The target is Gp37, a protein from Enterobacterales.

Target sequence: MNTLNILNDTVNRLQRALPRLACELFPDDPDSYRLNHDIGALLVSYSNTDFGVSQAVDYVMQEQPVRVVVTLVFRSLNSSRGAISALDEVRRVLAGFRPRGCHAPYVLVSEKCLGFASGVWQFALVVQARSMFVQDEPEAPAGIPASLYQEEVS

Starting minibinder sequence: DDFNLPFIVFHAELFLEGGVDSPDARRLEAAAQRRVDRLEREPSTPETERALSILRRFLAAIRS

The predicted pose of the binder on its target:
């Protein structure tokens, strides 16, 4: 399971459902980002994961509730093309959507107005999808080649 | 007027709550420091003080 796949699936879902908006991963250089769209943009980022306790005594297998942020950057607030309308749409598009590798779909966690700056309204929506973290298989004991220990691995 | 400040502050606060030892938190460090340096030179407002409080705590946590 790959966290980047979850983020990319989320971007793709939003792009398909809301094609009139720009949708992309949150910028690697947040300092230089500028809204290059006449309506608004959705920026997808990883927030955090609070891992669950291991479900086995001698084996690491634990819940991985991945939290993702959608940052909304919009030129208007209350119009039919504004941030408030977009929040309604993003909630509906993401709630119940299940990214690859997750055993449970997105639930909504929180939502906040971040403010208004340089003619742009900003909001954040936090969502969470659950996956399972499972350790890699232990290496074969010393003196036994890994290929003999795992008969199907070539 | 700083277009990027609202989402930089928001993400810094999220990392304070969820943990600062991720690659994404590390990418935010330089942007956060530049904002602290600038905001310290501006007149104090409730918004500026809130932003400074969050960003300073973030920088302290990531550097500890």
């Amino acid at each position: 399971m790959n966290t980047l796949n979850i983020l990319n699936d989320t971007v793709n879902r939003l792009q398909r459902a809301l094609p009139r908006l720009a949708c992309e991963l949150f910028p690697d250089d947040p300092d230089s980002y500028r809204l290059n769209h006449d309506i608004g943009a959705l920026l997808v980022s990883y927030s955090n994961t609070d891992f669950g306790v291991s479900q086995a005594v001698d084996y690491v297998m634990q819940e991985q509730p991945v939290r993702v942020v959608v940052t909304l950057v919009f030129r208007s607030l209350n119009s039919s093309r504004g941030a408030i309308s977009a929040l309604d749409e993003v909630r509906r598009v993401l709630a119940g959507f299940r990214p690859r590798g997750c055993h449970a779909p997105y639930v909504l966690v929180s939502e906040k107005c971040l403010g208004f700056a340089s003619g742009v309204w900003q909001f954040a929506l936090v969502v969470q999808a659950r996956s399972m973290f499972v350790q890699d298989e232990p290496e074969a004991p010393a003196g036994i080649p890994a290929s003999l220990y795992q008969e199907e691995v070539s | 007027d700083d277009f990027n400040l609202p989402f930089i502050v928001f993400h810094a606060e999220l990392f304070l709550e969820g943990g600062v030892d991720s690659p994404d938190a590390r990418r935010l460090e330089a942007a956060a420091q530049r904002r602290v340096d600038r905001l310290e030179r501006e007149p104090s407002t409730p918004e500026t003080e809130r932003a400074l409080s969050i960003l300073r705590r973030f920088l302290a946590a990531i550097r500890s």

All structures and binding outcomes described here are computed predictions, not measurements.

What happens with F3D, which puts an acid in place of an aromatic ring in the binder's first helix?

Result: The variant ranks worse than the starting design. Neither has a reliably predicted position on the target, so contacts cannot explain the difference. The starting design remains the template, the best design so far and the one that receives the next substitution.

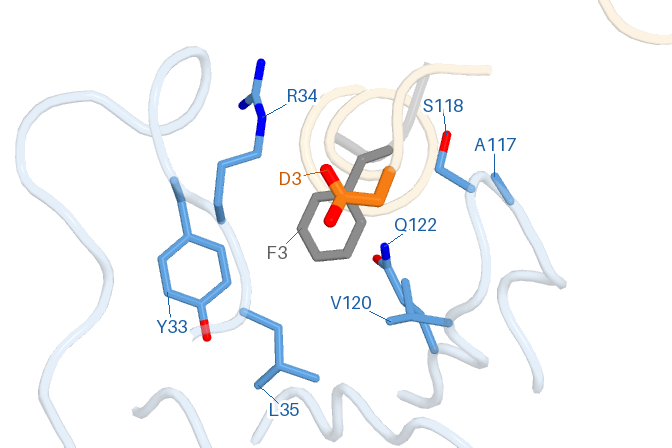
F3D near target Y33, V120 and Q122, with the old side chain in gray, the new one in orange and target residues in blue. Each close-up shows one of several predicted models, with close polar atoms joined by dashes; the text counts only contacts that most of the models share.

How does D2T fare, removing a negative charge from the binder's N-terminal loop?

Result: Predicted affinity falls. The binder's placement is uncertain with either aspartate or threonine, which leaves the cause open.

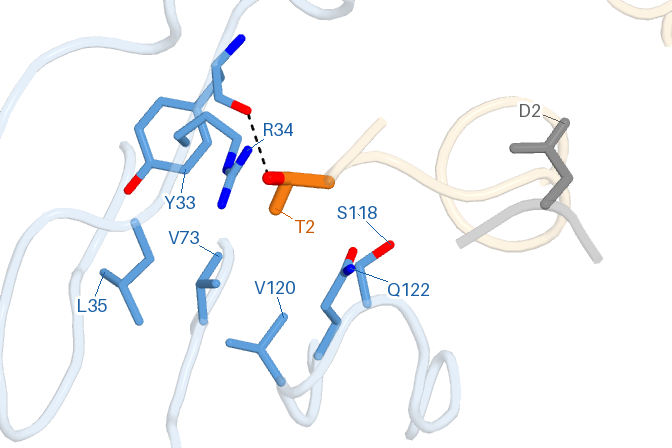
D2T near target Y33, R34 and S118, with the old binder laid onto the new pose.

What does L14F do, trading leucine for an aromatic ring in the first helix?

Result: This is a better predicted binder. The design now has a well-defined position, with F14 lying against target S47, R67 and V69. These residues belong to strands, and a broad, flat ring plausibly covers their surface more fully than leucine can. L14F is carried into the template.

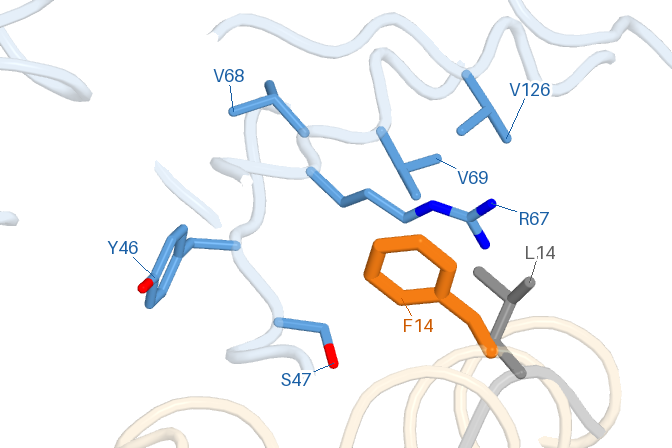
L14F beside target S47, R67 and V69.

What about S22V, in the loop between the first two helices?

Result: A large predicted loss. Binder S22 hydrogen bonds to the backbone of target Y46, whereas the valine variant cannot be placed reliably. Valine has no hydroxyl, so the loop probably loses a polar anchor.

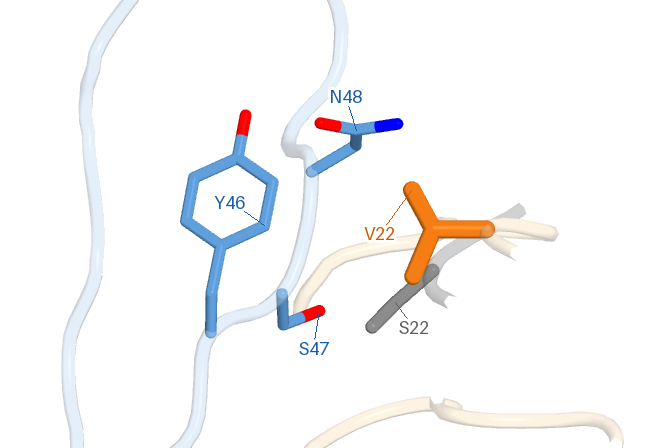
S22V near target Y46, S47 and N48, with the variant laid onto the earlier design's pose.

How does the second helix respond to a larger side chain, A31H?

Result: The variant ranks far worse. The methyl group of binder A31 rests against target D31, and with histidine no clear binding mode emerges. The likely reason is that the helix passes too close to the target here to fit a ring.

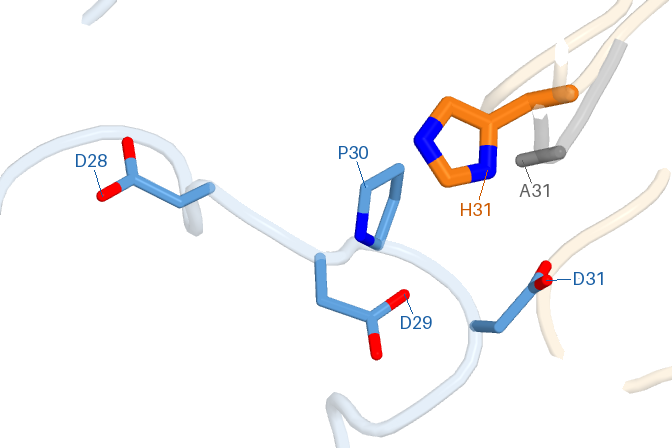
A31H beside target D29, P30 and D31.

What follows from D1G, which removes the side chain at the binder's N-terminus?

Result: Predicted affinity rises. D1 only grazes target A117 and S118, while G1 makes a hydrogen bond to S118 through its own backbone. Elsewhere, binder R27 gains contact with target F26. Glycine's flexibility may help the chain end settle against this part of the target. D1G joins L14F in the template.

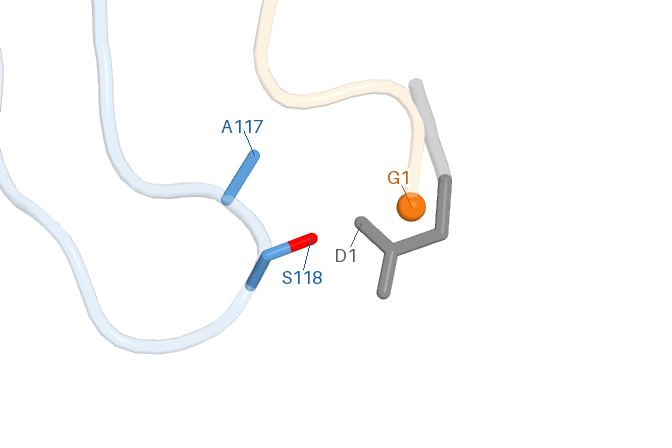
D1G next to target A117 and S118.

What is the effect of D24M, a change from acidic to hydrophobic early in the second helix?

Result: It gives a much poorer predicted binder. D24 sits against target F26 and hydrogen bonds to the backbone of target Y46, while the variant has no dependable placement. Methionine is longer and lacks the carboxylate, and either difference could upset the fit.

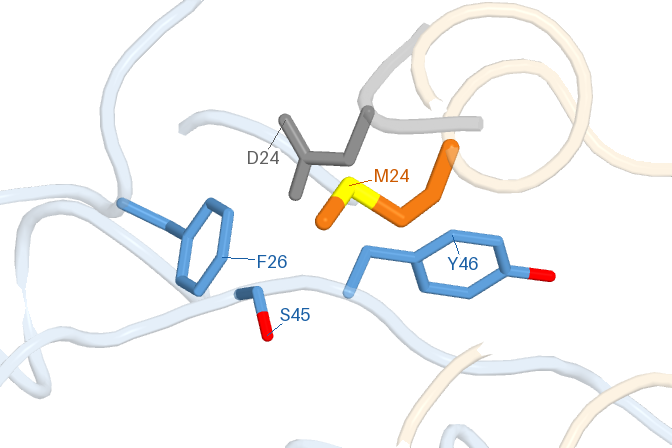
D24M near target F26, S45 and Y46.

How does N4A compare, trimming a polar side chain in the first helix?

Result: Predicted affinity falls sharply. N4 hydrogen bonds to the backbone of target P30 and leans on target D31, but alanine hardly reaches either. The contact between binder R27 and target F26 also disappears. Asparagine's amide appears to fasten this end of the helix in a way a methyl group cannot.

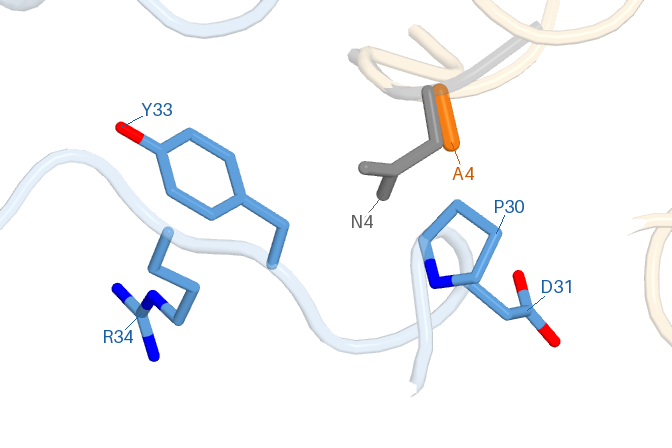
N4A beside target P30, D31, Y33 and R34.

What happens when R50Q removes a positive charge from the third helix?

Result: A predicted gain. R50 lies near target K112, another positive residue, whereas Q50 makes no lasting contact with the target. Binder I8 gains contact with target D31 and binder F14 with target Y46, while binder P6 eases away from target L114. Relief of charge repulsion is the likely benefit, suggesting that a substitution can help without adding a contact of its own. The template now carries D1G+L14F+R50Q.

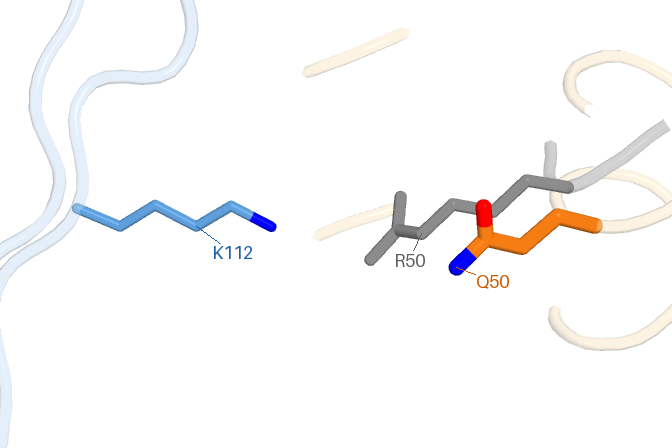
R50Q and target K112.

What does H11N do, exchanging one polar residue for another midway along the first helix?

Result: The design ranks far worse. H11 both touches target F26 and hydrogen bonds to target S45, and with asparagine the binder's position becomes uncertain. An amide can form hydrogen bonds too, but it probably lacks the reach and ring surface to serve both partners.

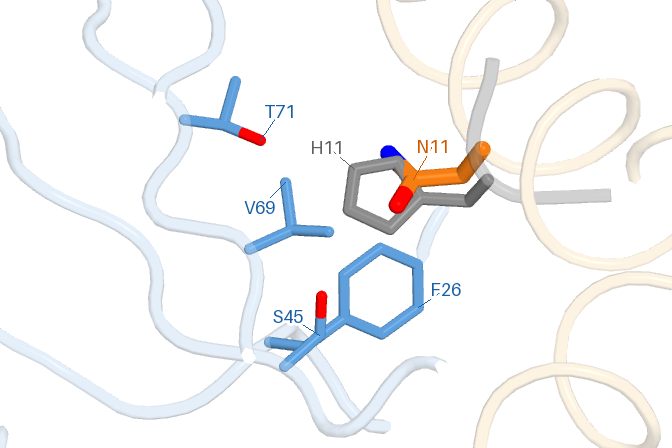
H11N among target F26, S45, V69 and T71.

How about R27M, which keeps a long side chain in the second helix but drops its charge?

Result: The predicted loss is large. R27 lies against target F26 and forms a salt bridge with target D28, and the variant finds no convincing fit. Methionine can mimic arginine's hydrocarbon stem but not its charged tip, which points to the salt bridge as important.

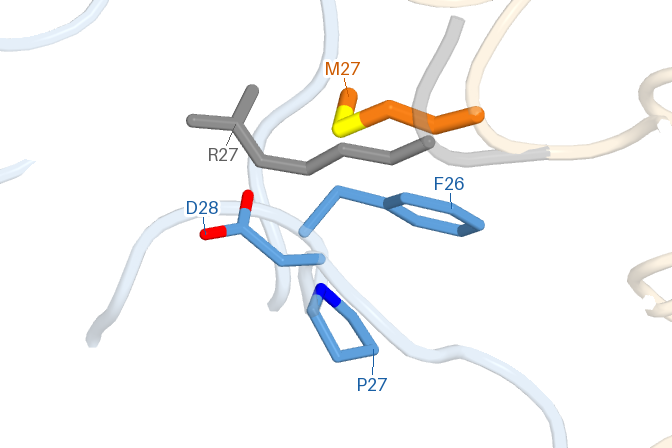
R27M near target F26, P27 and D28.

What comes of P6M, replacing the proline early in the first helix?

Result: Predicted affinity drops steeply, and the complex is no longer well defined. P6 only brushes target L114, so its contacts do not explain a loss this large. Proline may shape the start of the helix, or methionine may be too bulky.

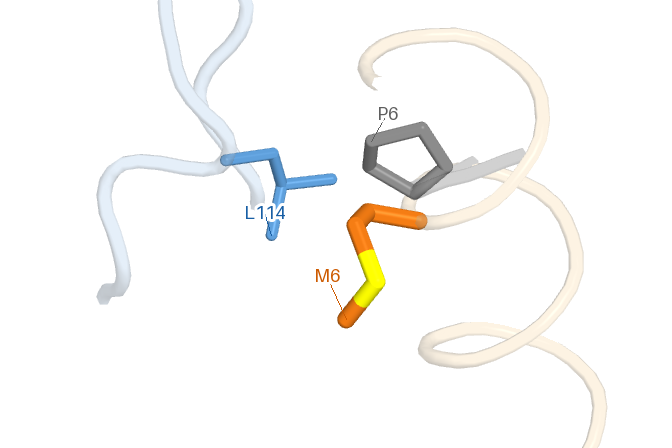
P6M near target L114, with the variant laid onto the earlier design's pose.

How does D24M behave now that the template includes R50Q?

Result: Again it ranks far worse. In this template, D24 contacts target S45 as well as F26 and keeps its hydrogen bond to the Y46 backbone. Methionine once more leaves the placement unresolved, so the change in the third helix does not compensate.

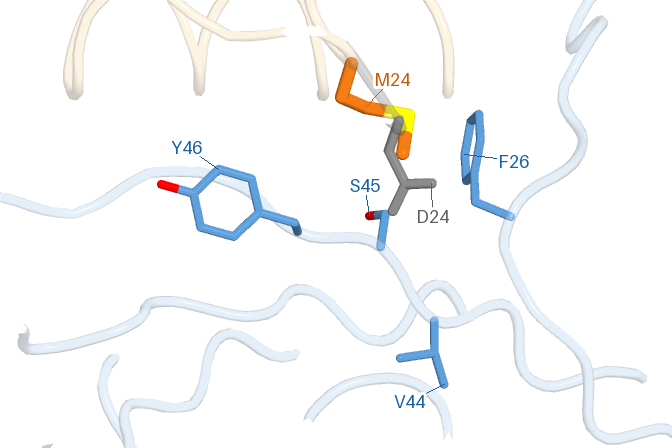
D24M beside target F26, V44, S45 and Y46.

And D24E, which keeps the charge and lengthens the side chain by one carbon?

Result: This too is a much poorer predicted binder. E24 still touches target F26 but loses the S45 contact and the hydrogen bond to the Y46 backbone. The first helix's contacts change as well. Binder F3 picks up target R34 and S118, and binder P6 regains target L114. However, binder N4 loses a hydrogen bond to the backbone of target D31, and binder F7 and I8 lose contact with target Q122 and D31, respectively. Charge alone seems insufficient: the carboxylate probably has to sit at aspartate's distance from the helix.

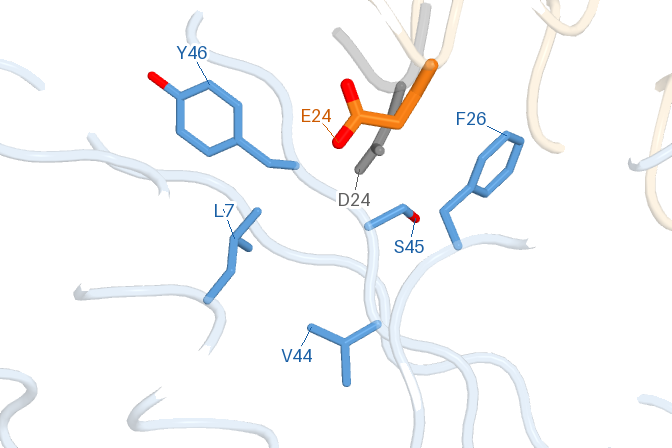
D24E with target F26, S45 and Y46.

What changes with G1Q, which gives the N-terminal residue a neutral polar side chain?

Result: Predicted affinity is about the same. In the current template, G1 only skims target A117 and S118, and Q1 likewise makes just a glancing contact with S118. With so little engagement, either residue seems acceptable. The template keeps glycine.

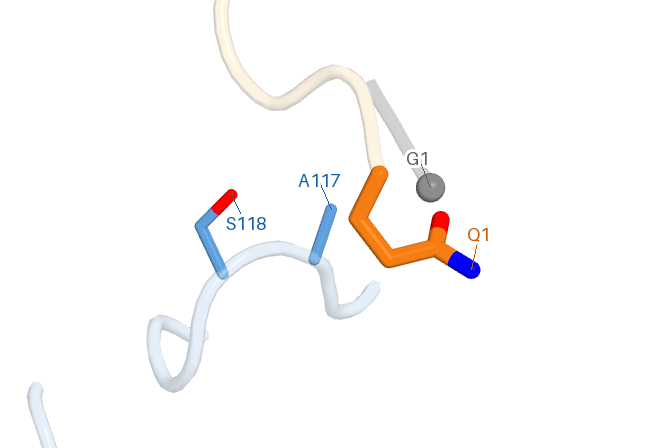
G1Q next to target A117 and S118.

How does a branched hydrophobic residue do in the second helix, as D24I?

Result: It brings a large predicted loss. The arrangement that sets D24 against target F26, S45 and Y46 is no longer predicted with any certainty. Isoleucine's side chain cannot hydrogen bond, and together with methionine and glutamate, it suggests that this site needs a short polar group aimed at the Y46 backbone.

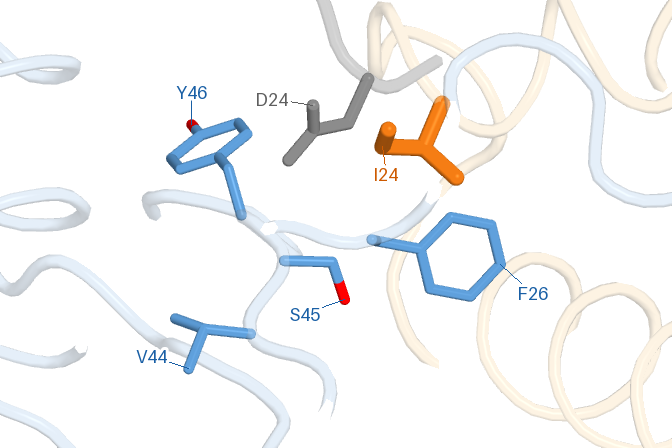
D24I near target F26, V44, S45 and Y46.

What happens when R27P places a proline within the second helix?

Result: The variant ranks far worse, and its position on the target is unclear. Proline cannot reproduce arginine's salt bridge to target D28, is unlikely to reach target F26 in the same way, and may bend the helix. Since helix-friendly methionine also fares badly here, losing arginine's interactions may be explanation enough.

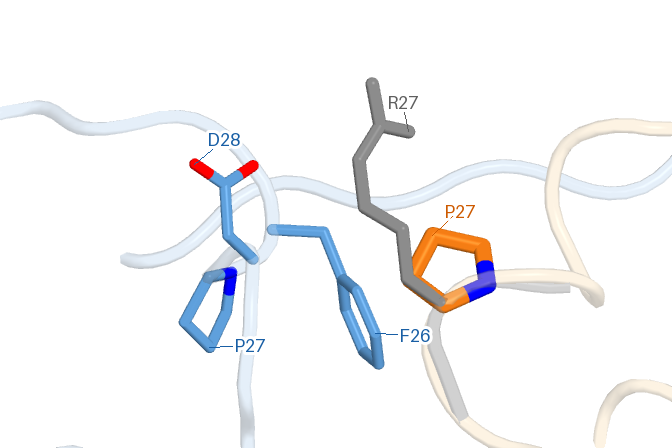
R27P near target F26, P27 and D28, with the variant laid onto the earlier design's pose.

The best design overall is D1G+L14F+R50Q. It ranks far better than the starting design and has a confidently predicted interface.

Final sequence: GDFNLPFIVFHAEFFLEGGVDSPDARRLEAAAQRRVDRLEREPSTPETEQALSILRRFLAAIRS

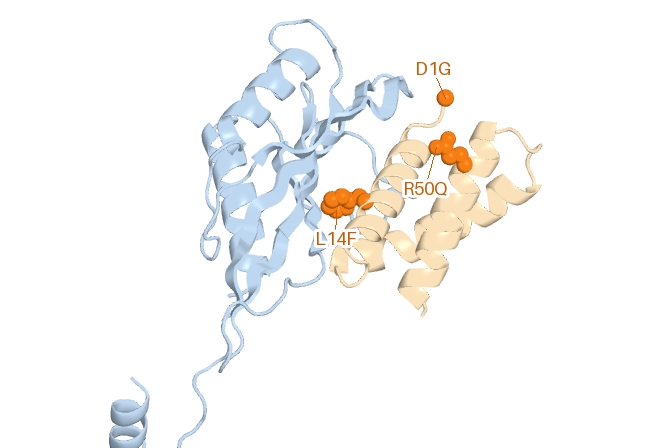
The final complex, with the target in pale blue, the binder in pale orange and the side chains that differ from the start as orange spheres.

For this target, the predictions favor a first helix with an aromatic face. Binder F3 meets target Y33, V73 and V120; F7 meets F26, L43 and T71; and F10 meets V69, L114 and V126. F14, which ranks above leucine, extends that face over target S47, R67 and V69. The roles of F7 and F10 are read from the modelled structure alone.

Around this face, the predictions favor polar side chains of a particular length and shape: N4 for the target backbone around P30, H11 for target F26 and S45, and S22 and D24 for the backbone of target Y46. They also favor complementary charge, notably binder R27 opposite target D28. In the final model, binder R34, R35 and R38 pair with target D31, and binder E17 with target R67, although no variant tests these pairs.

Position 1 does about equally well with glycine or glutamine, while position 6 prefers proline to methionine. The changes to avoid, by these predictions, are a positive charge at binder position 50 near target K112, a bulky replacement for binder A31, and substitutions that remove or displace the polar anchors, even one as conservative as aspartate to glutamate.